Biochemist: The target is phosphopantetheine adenylyltransferase from Chitinophagales.

Target sequence: MKIAVFPGSFDPITIGHVDLIERGLNIFDQIIVAIGNNTNKKYLFDIEKRKRFIEKIFEGRQGIQIKHYDTLTVDFCKSVNARYILRGLRSGIDFEYEKTIAMLNKNLNPDIETVCLVSRPELSHISSTVVREIIMHNGKINRFVHTKIADDLQNPIF

Starting minibinder sequence: DEEKEEFKKMLEKVEKKLAAFEKQYDDIKKSGGGRPSFMALDMLEHQIDKPEEIIAILESLIKQ

Structural biologist: All the structures and effects on binding discussed here come from a prediction model, not from laboratory measurements.

Biochemist: What happens in the first trial, with E3L in the binder's first helix?

Structural biologist: Glu3 hydrogen bonds to the target's Asn107. Predicted affinity holds steady with the swap, so the starting design remains the incumbent, our best so far. Leucine only grazes Asn107, suggesting that the hydrogen bond contributes little.

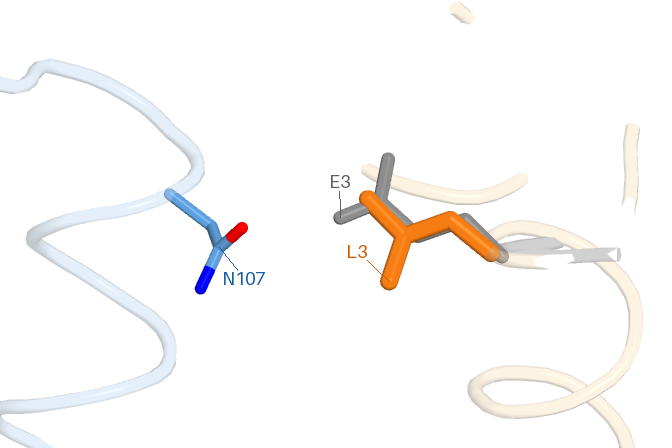
E3L beside the target's Asn107, with the old side chain gray, the new one orange and target residues blue. Dashes in these pictures mark polar contacts in a single prediction; only those that persist from model to model count as bonds in the text.

Biochemist: What about I54T/S60Y, in the second helix?

Structural biologist: Ile54 packs against the target's Thr100 and Ile101, while Ser60 just brushes its Leu72 and Leu108. The pair ranks worse. Tyr60 settles against both leucines, but Thr54 hardly reaches its neighbours, and the binder's Met10 loses the target's Leu104. Reduced nonpolar packing may be responsible, though neither swap is isolated.

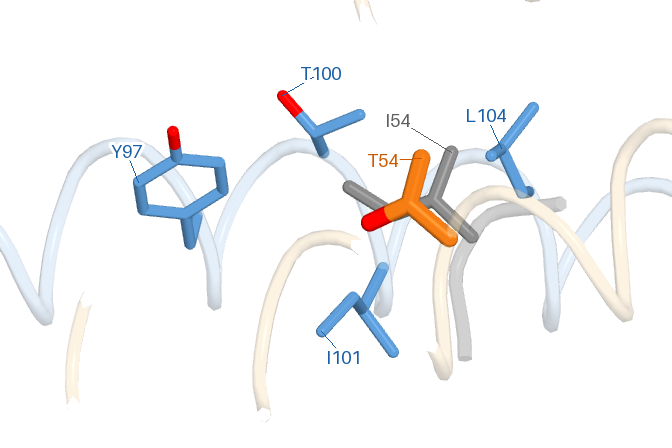
I54T with the target's Tyr97, Thr100, Ile101 and Leu104.

Biochemist: And R35L, near the start of that helix?

Structural biologist: Arg35 has no stable contact with the target. The ranking is essentially unchanged. Leucine finds no partner either, although the binder's Phe38 trades the target's Val130 for His137.

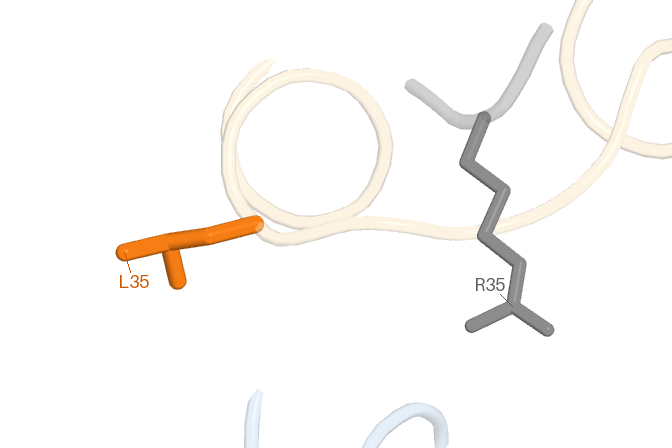
R35L, with the old binder overlaid on the new pose and no target residue near enough to draw.

Biochemist: How does D42Y/E53W fare?

Structural biologist: Asp42 forms a salt bridge with the target's Arg90, hydrogen bonds to Ser127 and rests on Thr129. Glu53 pairs with the target's Arg87 and lies against Ile101. Predicted binding is far weaker. Tyr42 holds no steady contact, and Trp53 keeps only Ile101. The binder's Phe7 and Met10 also leave the target's Leu104, and its Glu45 loses Arg132 while gaining Ser127. Bulky rings may unsettle the whole fit, but I can't divide the blame.

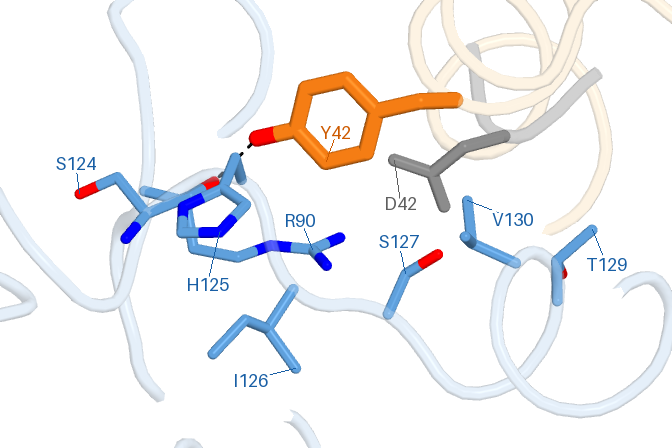
D42Y with target residues including Arg90, Ser127 and Thr129.

Biochemist: What does L61Q do, near the binder's C-terminus?

Structural biologist: Leu61 sits against the target's Leu104, Asn107 and Leu108. Predicted affinity falls sharply, and the model cannot place the binder with confidence. That leaves no new contacts to interpret, but a polar amide probably suits this largely hydrophobic patch poorly.

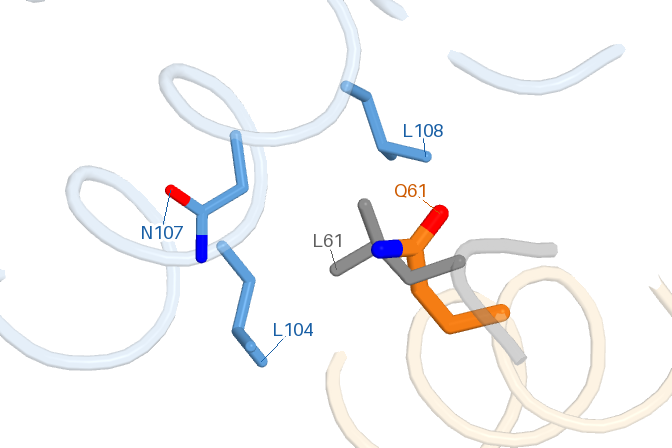
L61Q with the target's Leu104, Asn107 and Leu108.

Biochemist: Next is F38L/E53F. What do those residues hold?

Structural biologist: Phe38 covers the target's Val130, Glu133 and Ile134, and Glu53 has its salt bridge to Arg87 and contact with Ile101. This design ranks far worse. Leu38 gives up Val130, which the binder's Asp42 picks up, while Phe53 loses the bridge and scarcely meets Ile101. Either loss could matter.

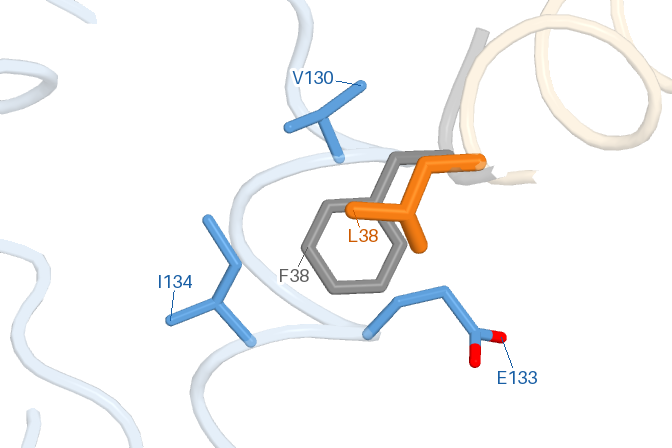
F38L with the target's Val130, Glu133 and Ile134.

Biochemist: And H46F, midway along the second helix?

Structural biologist: His46 hydrogen bonds to the target's Arg90. Predicted binding stays about level, so the incumbent stands. Phenylalanine lies against the target's Ile93, Asp94 and Tyr97 instead, apparently exchanging a polar contact for packing without net benefit.

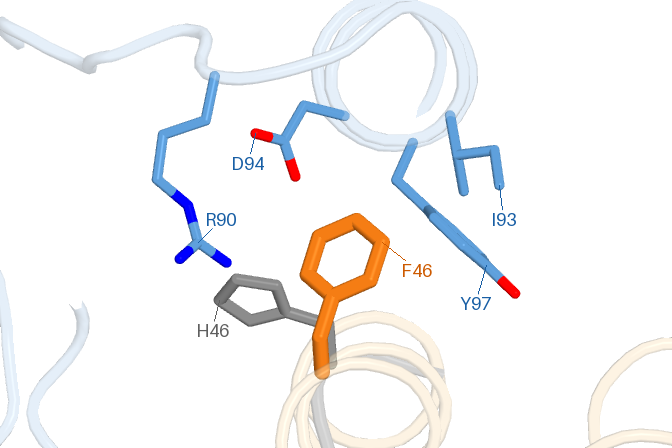
H46F with the target's Arg90, Ile93, Asp94 and Tyr97.

Biochemist: E53D keeps the charge and shortens the side chain. What follows?

Structural biologist: Glu53 reaches the target's Arg87 with its carboxylate while touching Ile101. With aspartate, predicted affinity falls steeply, and no reliable pose emerges. Charge alone seems insufficient: the extra methylene of glutamate may be needed to reach both partners.

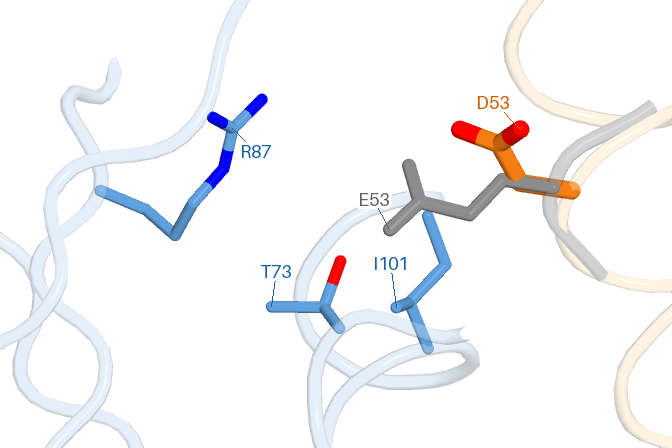
E53D with the target's Thr73, Arg87 and Ile101.

Biochemist: What about L58H?

Structural biologist: Leu58, in the second helix, leans on the target's Leu104. The swap ranks much worse, and the binder's placement becomes uncertain. Presumably a flat, polar imidazole is a poor substitute where two leucines meet.

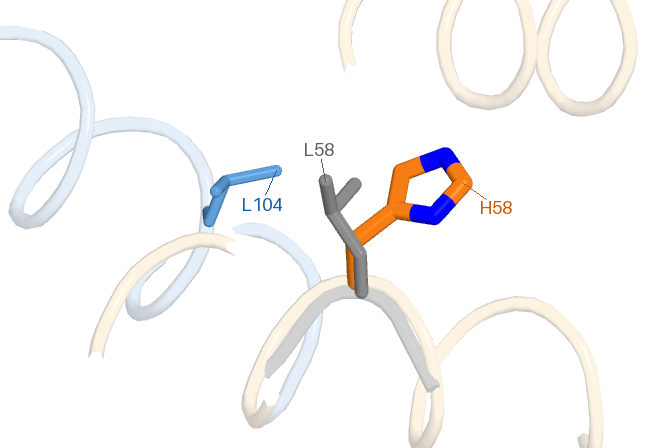
L58H with the target's Leu104.

Biochemist: How does R35W turn out?

Structural biologist: Arg35 still lacks a steady partner on the target. Predicted affinity rises, and this design becomes the incumbent. Tryptophan packs against the target's His125, Val130 and Phe144. Its broad indole ring probably reaches a largely nonpolar surface that the smaller leucine misses.

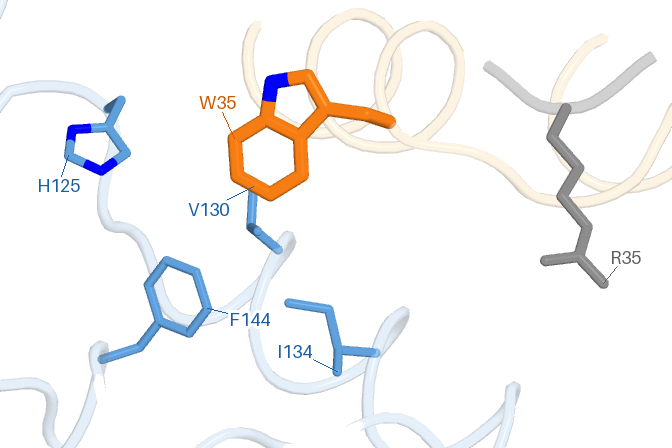
R35W, with the old binder overlaid on the new pose, beside the target's His125, Val130, Ile134 and Phe144.

Biochemist: With Trp35 carried forward, what does D49N do?

Structural biologist: Asp49, in the second helix, forms a salt bridge with Lys41 in a target loop. There is no appreciable change in rank, and aspartate stays. Asparagine hydrogen bonds to the same lysine, so a neutral polar partner appears to suffice.

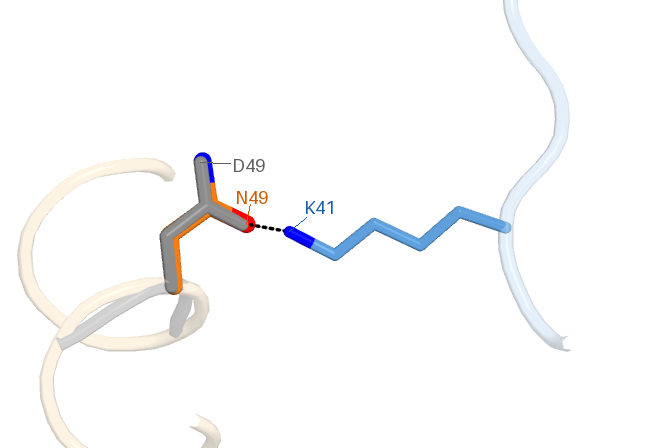
D49N with the target's Lys41.

Biochemist: And E53Q, which keeps the length and removes the charge?

Structural biologist: Glu53 again starts out touching the target's Arg87 and Ile101. Predicted binding is weaker. Glutamine preserves the packing on Ile101 but cannot make the salt bridge. Taken with the aspartate result, this suggests that the position needs both reach and negative charge.

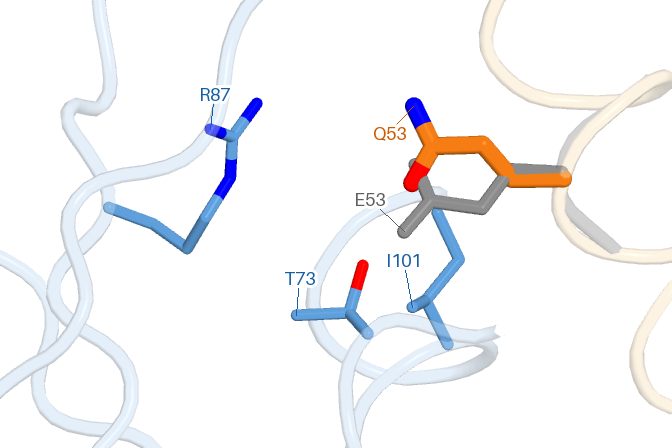
E53Q with the target's Thr73, Arg87 and Ile101.

Biochemist: What does F38L do by itself?

Structural biologist: In this incumbent, Phe38 lies across the target's Glu133, Ile134 and His137. The design ranks worse. Leucine retains only Glu133, and the binder's Asp42 slips off the target's Thr129. The aromatic ring seems to cover a stretch of helix that leucine cannot span.

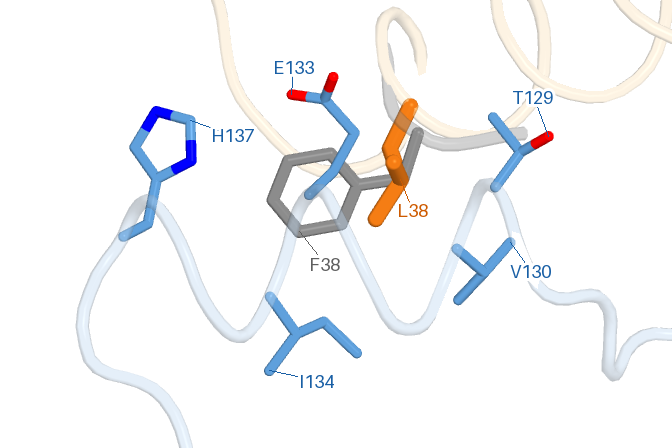
F38L with the target's Thr129, Val130, Glu133, Ile134 and His137.

Biochemist: What comes of H46S?

Structural biologist: His46 now hydrogen bonds to the target's Arg90 and Asp94. Predicted binding is stronger with serine, which joins Trp35 in the new incumbent. Yet Ser46 only skims Arg90, so the contacts don't explain the gain. With phenylalanine also tolerated, histidine's hydrogen bonds look dispensable.

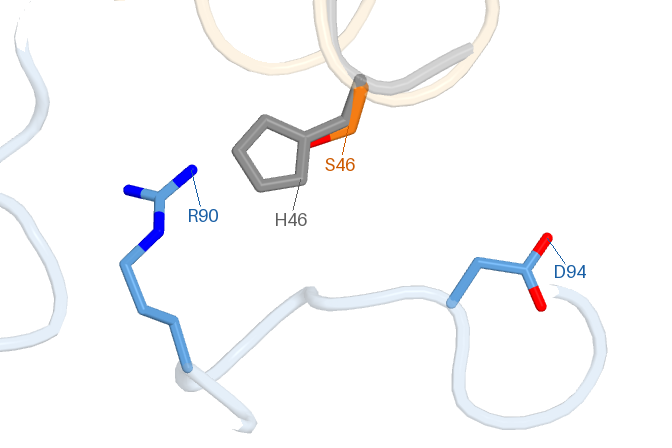
H46S with the target's Arg90 and Asp94.

Biochemist: And L41N in the binder?

Structural biologist: Leu41, in the second helix, packs along the target's Glu133. Predicted affinity falls a long way. Asparagine makes only glancing contact with Thr129 and Glu133, and the salt bridge from the binder's Lys29 to Glu133 disappears. Leucine may hold that glutamate in position by supporting its nonpolar stem.

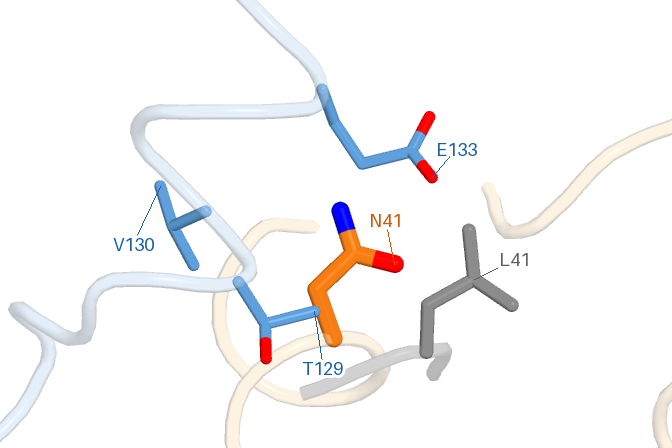
L41N with the target's Thr129, Val130 and Glu133.

Biochemist: How about E45K/S60E, both in the second helix?

Structural biologist: Glu45 packs and hydrogen bonds with the target's Thr129 and forms a salt bridge with Arg132. Ser60 lightly touches the target's Leu72 and Leu108. Together the swaps rank better, and both enter the incumbent. Lys45 keeps the Thr129 packing but puts a positive charge near Arg132. Glu60 packs against both leucines, and the binder's Lys29 gains packing on the target's Glu133. The added packing may outweigh the repulsion, but neither swap can be credited alone.

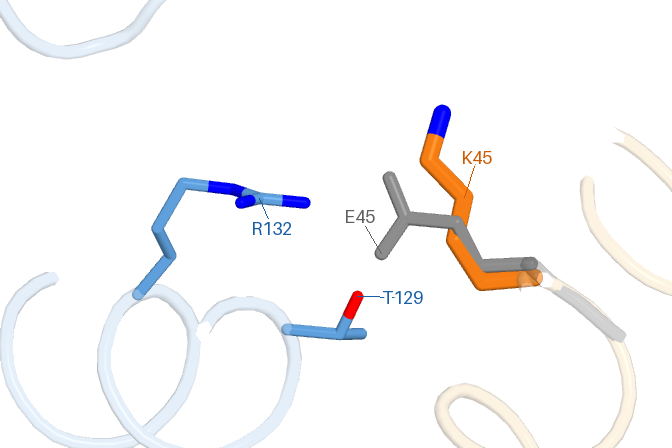
E45K with the target's Thr129 and Arg132.

Biochemist: What happens with K50Y?

Structural biologist: Lys50, in the same helix, packs against the target's Asp94 and Tyr97 and pairs with Glu98, though it sits near the positive Arg87. Predicted affinity hardly moves, so lysine stays. Tyrosine hydrogen bonds to Glu98 and extends the packing to Glu98 and Ile101, while the binder's Ile54 takes over from its Gln47 against Tyr97. These gains may merely offset the lost salt bridge.

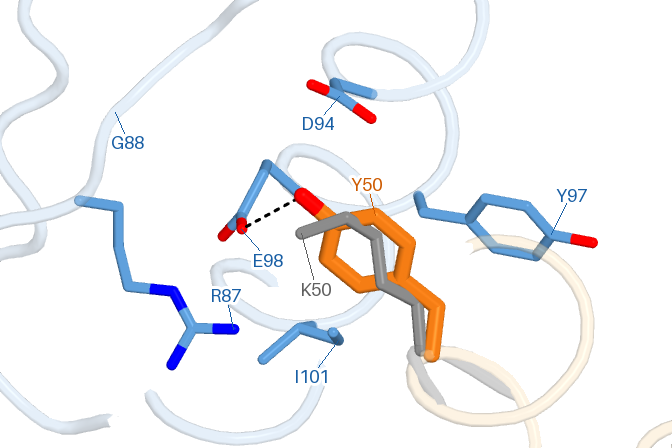
K50Y with target residues including Arg87, Asp94, Tyr97, Glu98 and Ile101.

Biochemist: And D42H?

Structural biologist: Asp42 here has its salt bridge to the target's Arg90, its hydrogen bond to Ser127 and packing on Val130. Histidine ranks worse. It keeps Ser127 and Val130 and adds His125, and the binder's Ser46 bonds to the target's Asp94, but the bridge is gone. The cost could come from lost charge or added bulk.

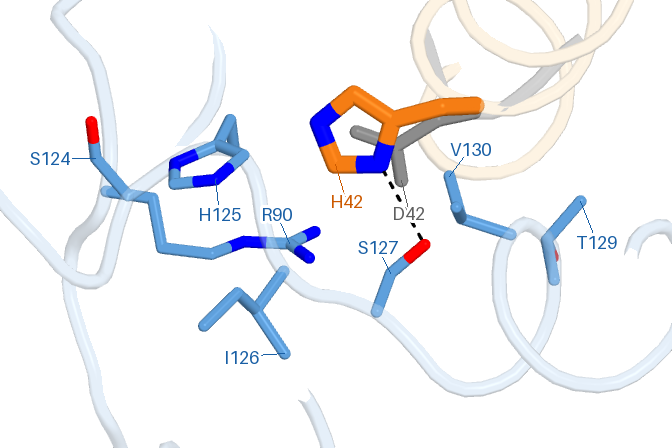
D42H with target residues including Arg90, His125, Ser127 and Val130.

Biochemist: What about D42S/K50Y?

Structural biologist: Asp42 starts with the target's Arg90, Ser127 and Val130, and Lys50 with its Asp94, Tyr97 and Glu98. Predicted binding is much the same, leaving the incumbent in place. Ser42 hydrogen bonds to Ser127 and rests on Thr129, while the binder's Ser46 bonds to Arg90. Tyr50 packs as before and hydrogen bonds to Asp94 and Glu98. Since K50Y alone is neutral, the Arg90 salt bridge seems replaceable, and bulk becomes the likelier problem with histidine.

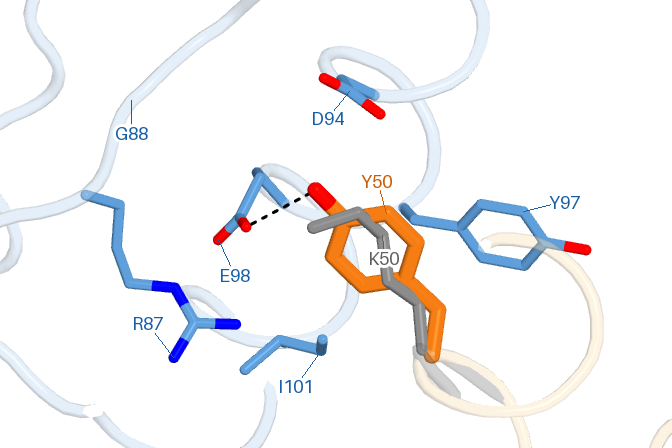
K50Y with target residues including Asp94, Tyr97, Glu98 and Ile101.

Biochemist: Which design comes out best overall?

Structural biologist: The one carrying R35W/E45K/H46S/S60E. It ranks far better than the starting design, and its interface is predicted with confidence.

Final sequence: DEEKEEFKKMLEKVEKKLAAFEKQYDDIKKSGGGWPSFMALDMLKSQIDKPEEIIAILEELIKQ

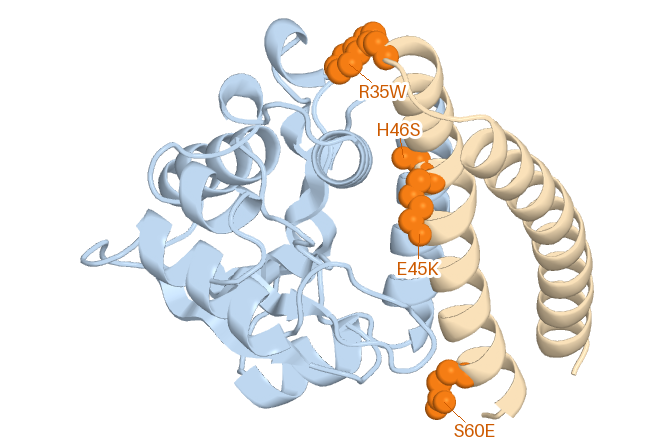
The whole final complex, with the target pale blue, the binder pale orange and side chains that differ from the start as orange spheres.

Biochemist: So what does this target want from a binder?

Structural biologist: The predictions favor a helix with nonpolar anchors toward both ends. At one end, the binder's Trp35 covers the target's His125, Val130 and Phe144, while Phe38 and Leu41 lie along the helix bearing Glu133. Large aromatics suit positions 35 and 38 better than leucine does. At the other end, the binder's Ile54, Ile57, Leu58 and Leu61, helped by Phe7 and Met10, cover the target's surface from Thr100 to Leu108.

Between those anchors, the predictions favor glutamate at binder position 53, with the length and charge to engage the target's Arg87. They favor a small polar residue at 42, facing the target's Ser127, and serine at 46. Lys45 and Glu60 are supported only as a pair, and positions 3, 49 and 50 tolerate the alternatives tried.

The changes to avoid are polar replacements for the leucines at 41, 58 and 61, a shorter or neutral residue at 53, and probably rings at 42 or threonine at 54. Extra contacts alone, as Phe46 and Tyr50 show, do not guarantee stronger predicted binding.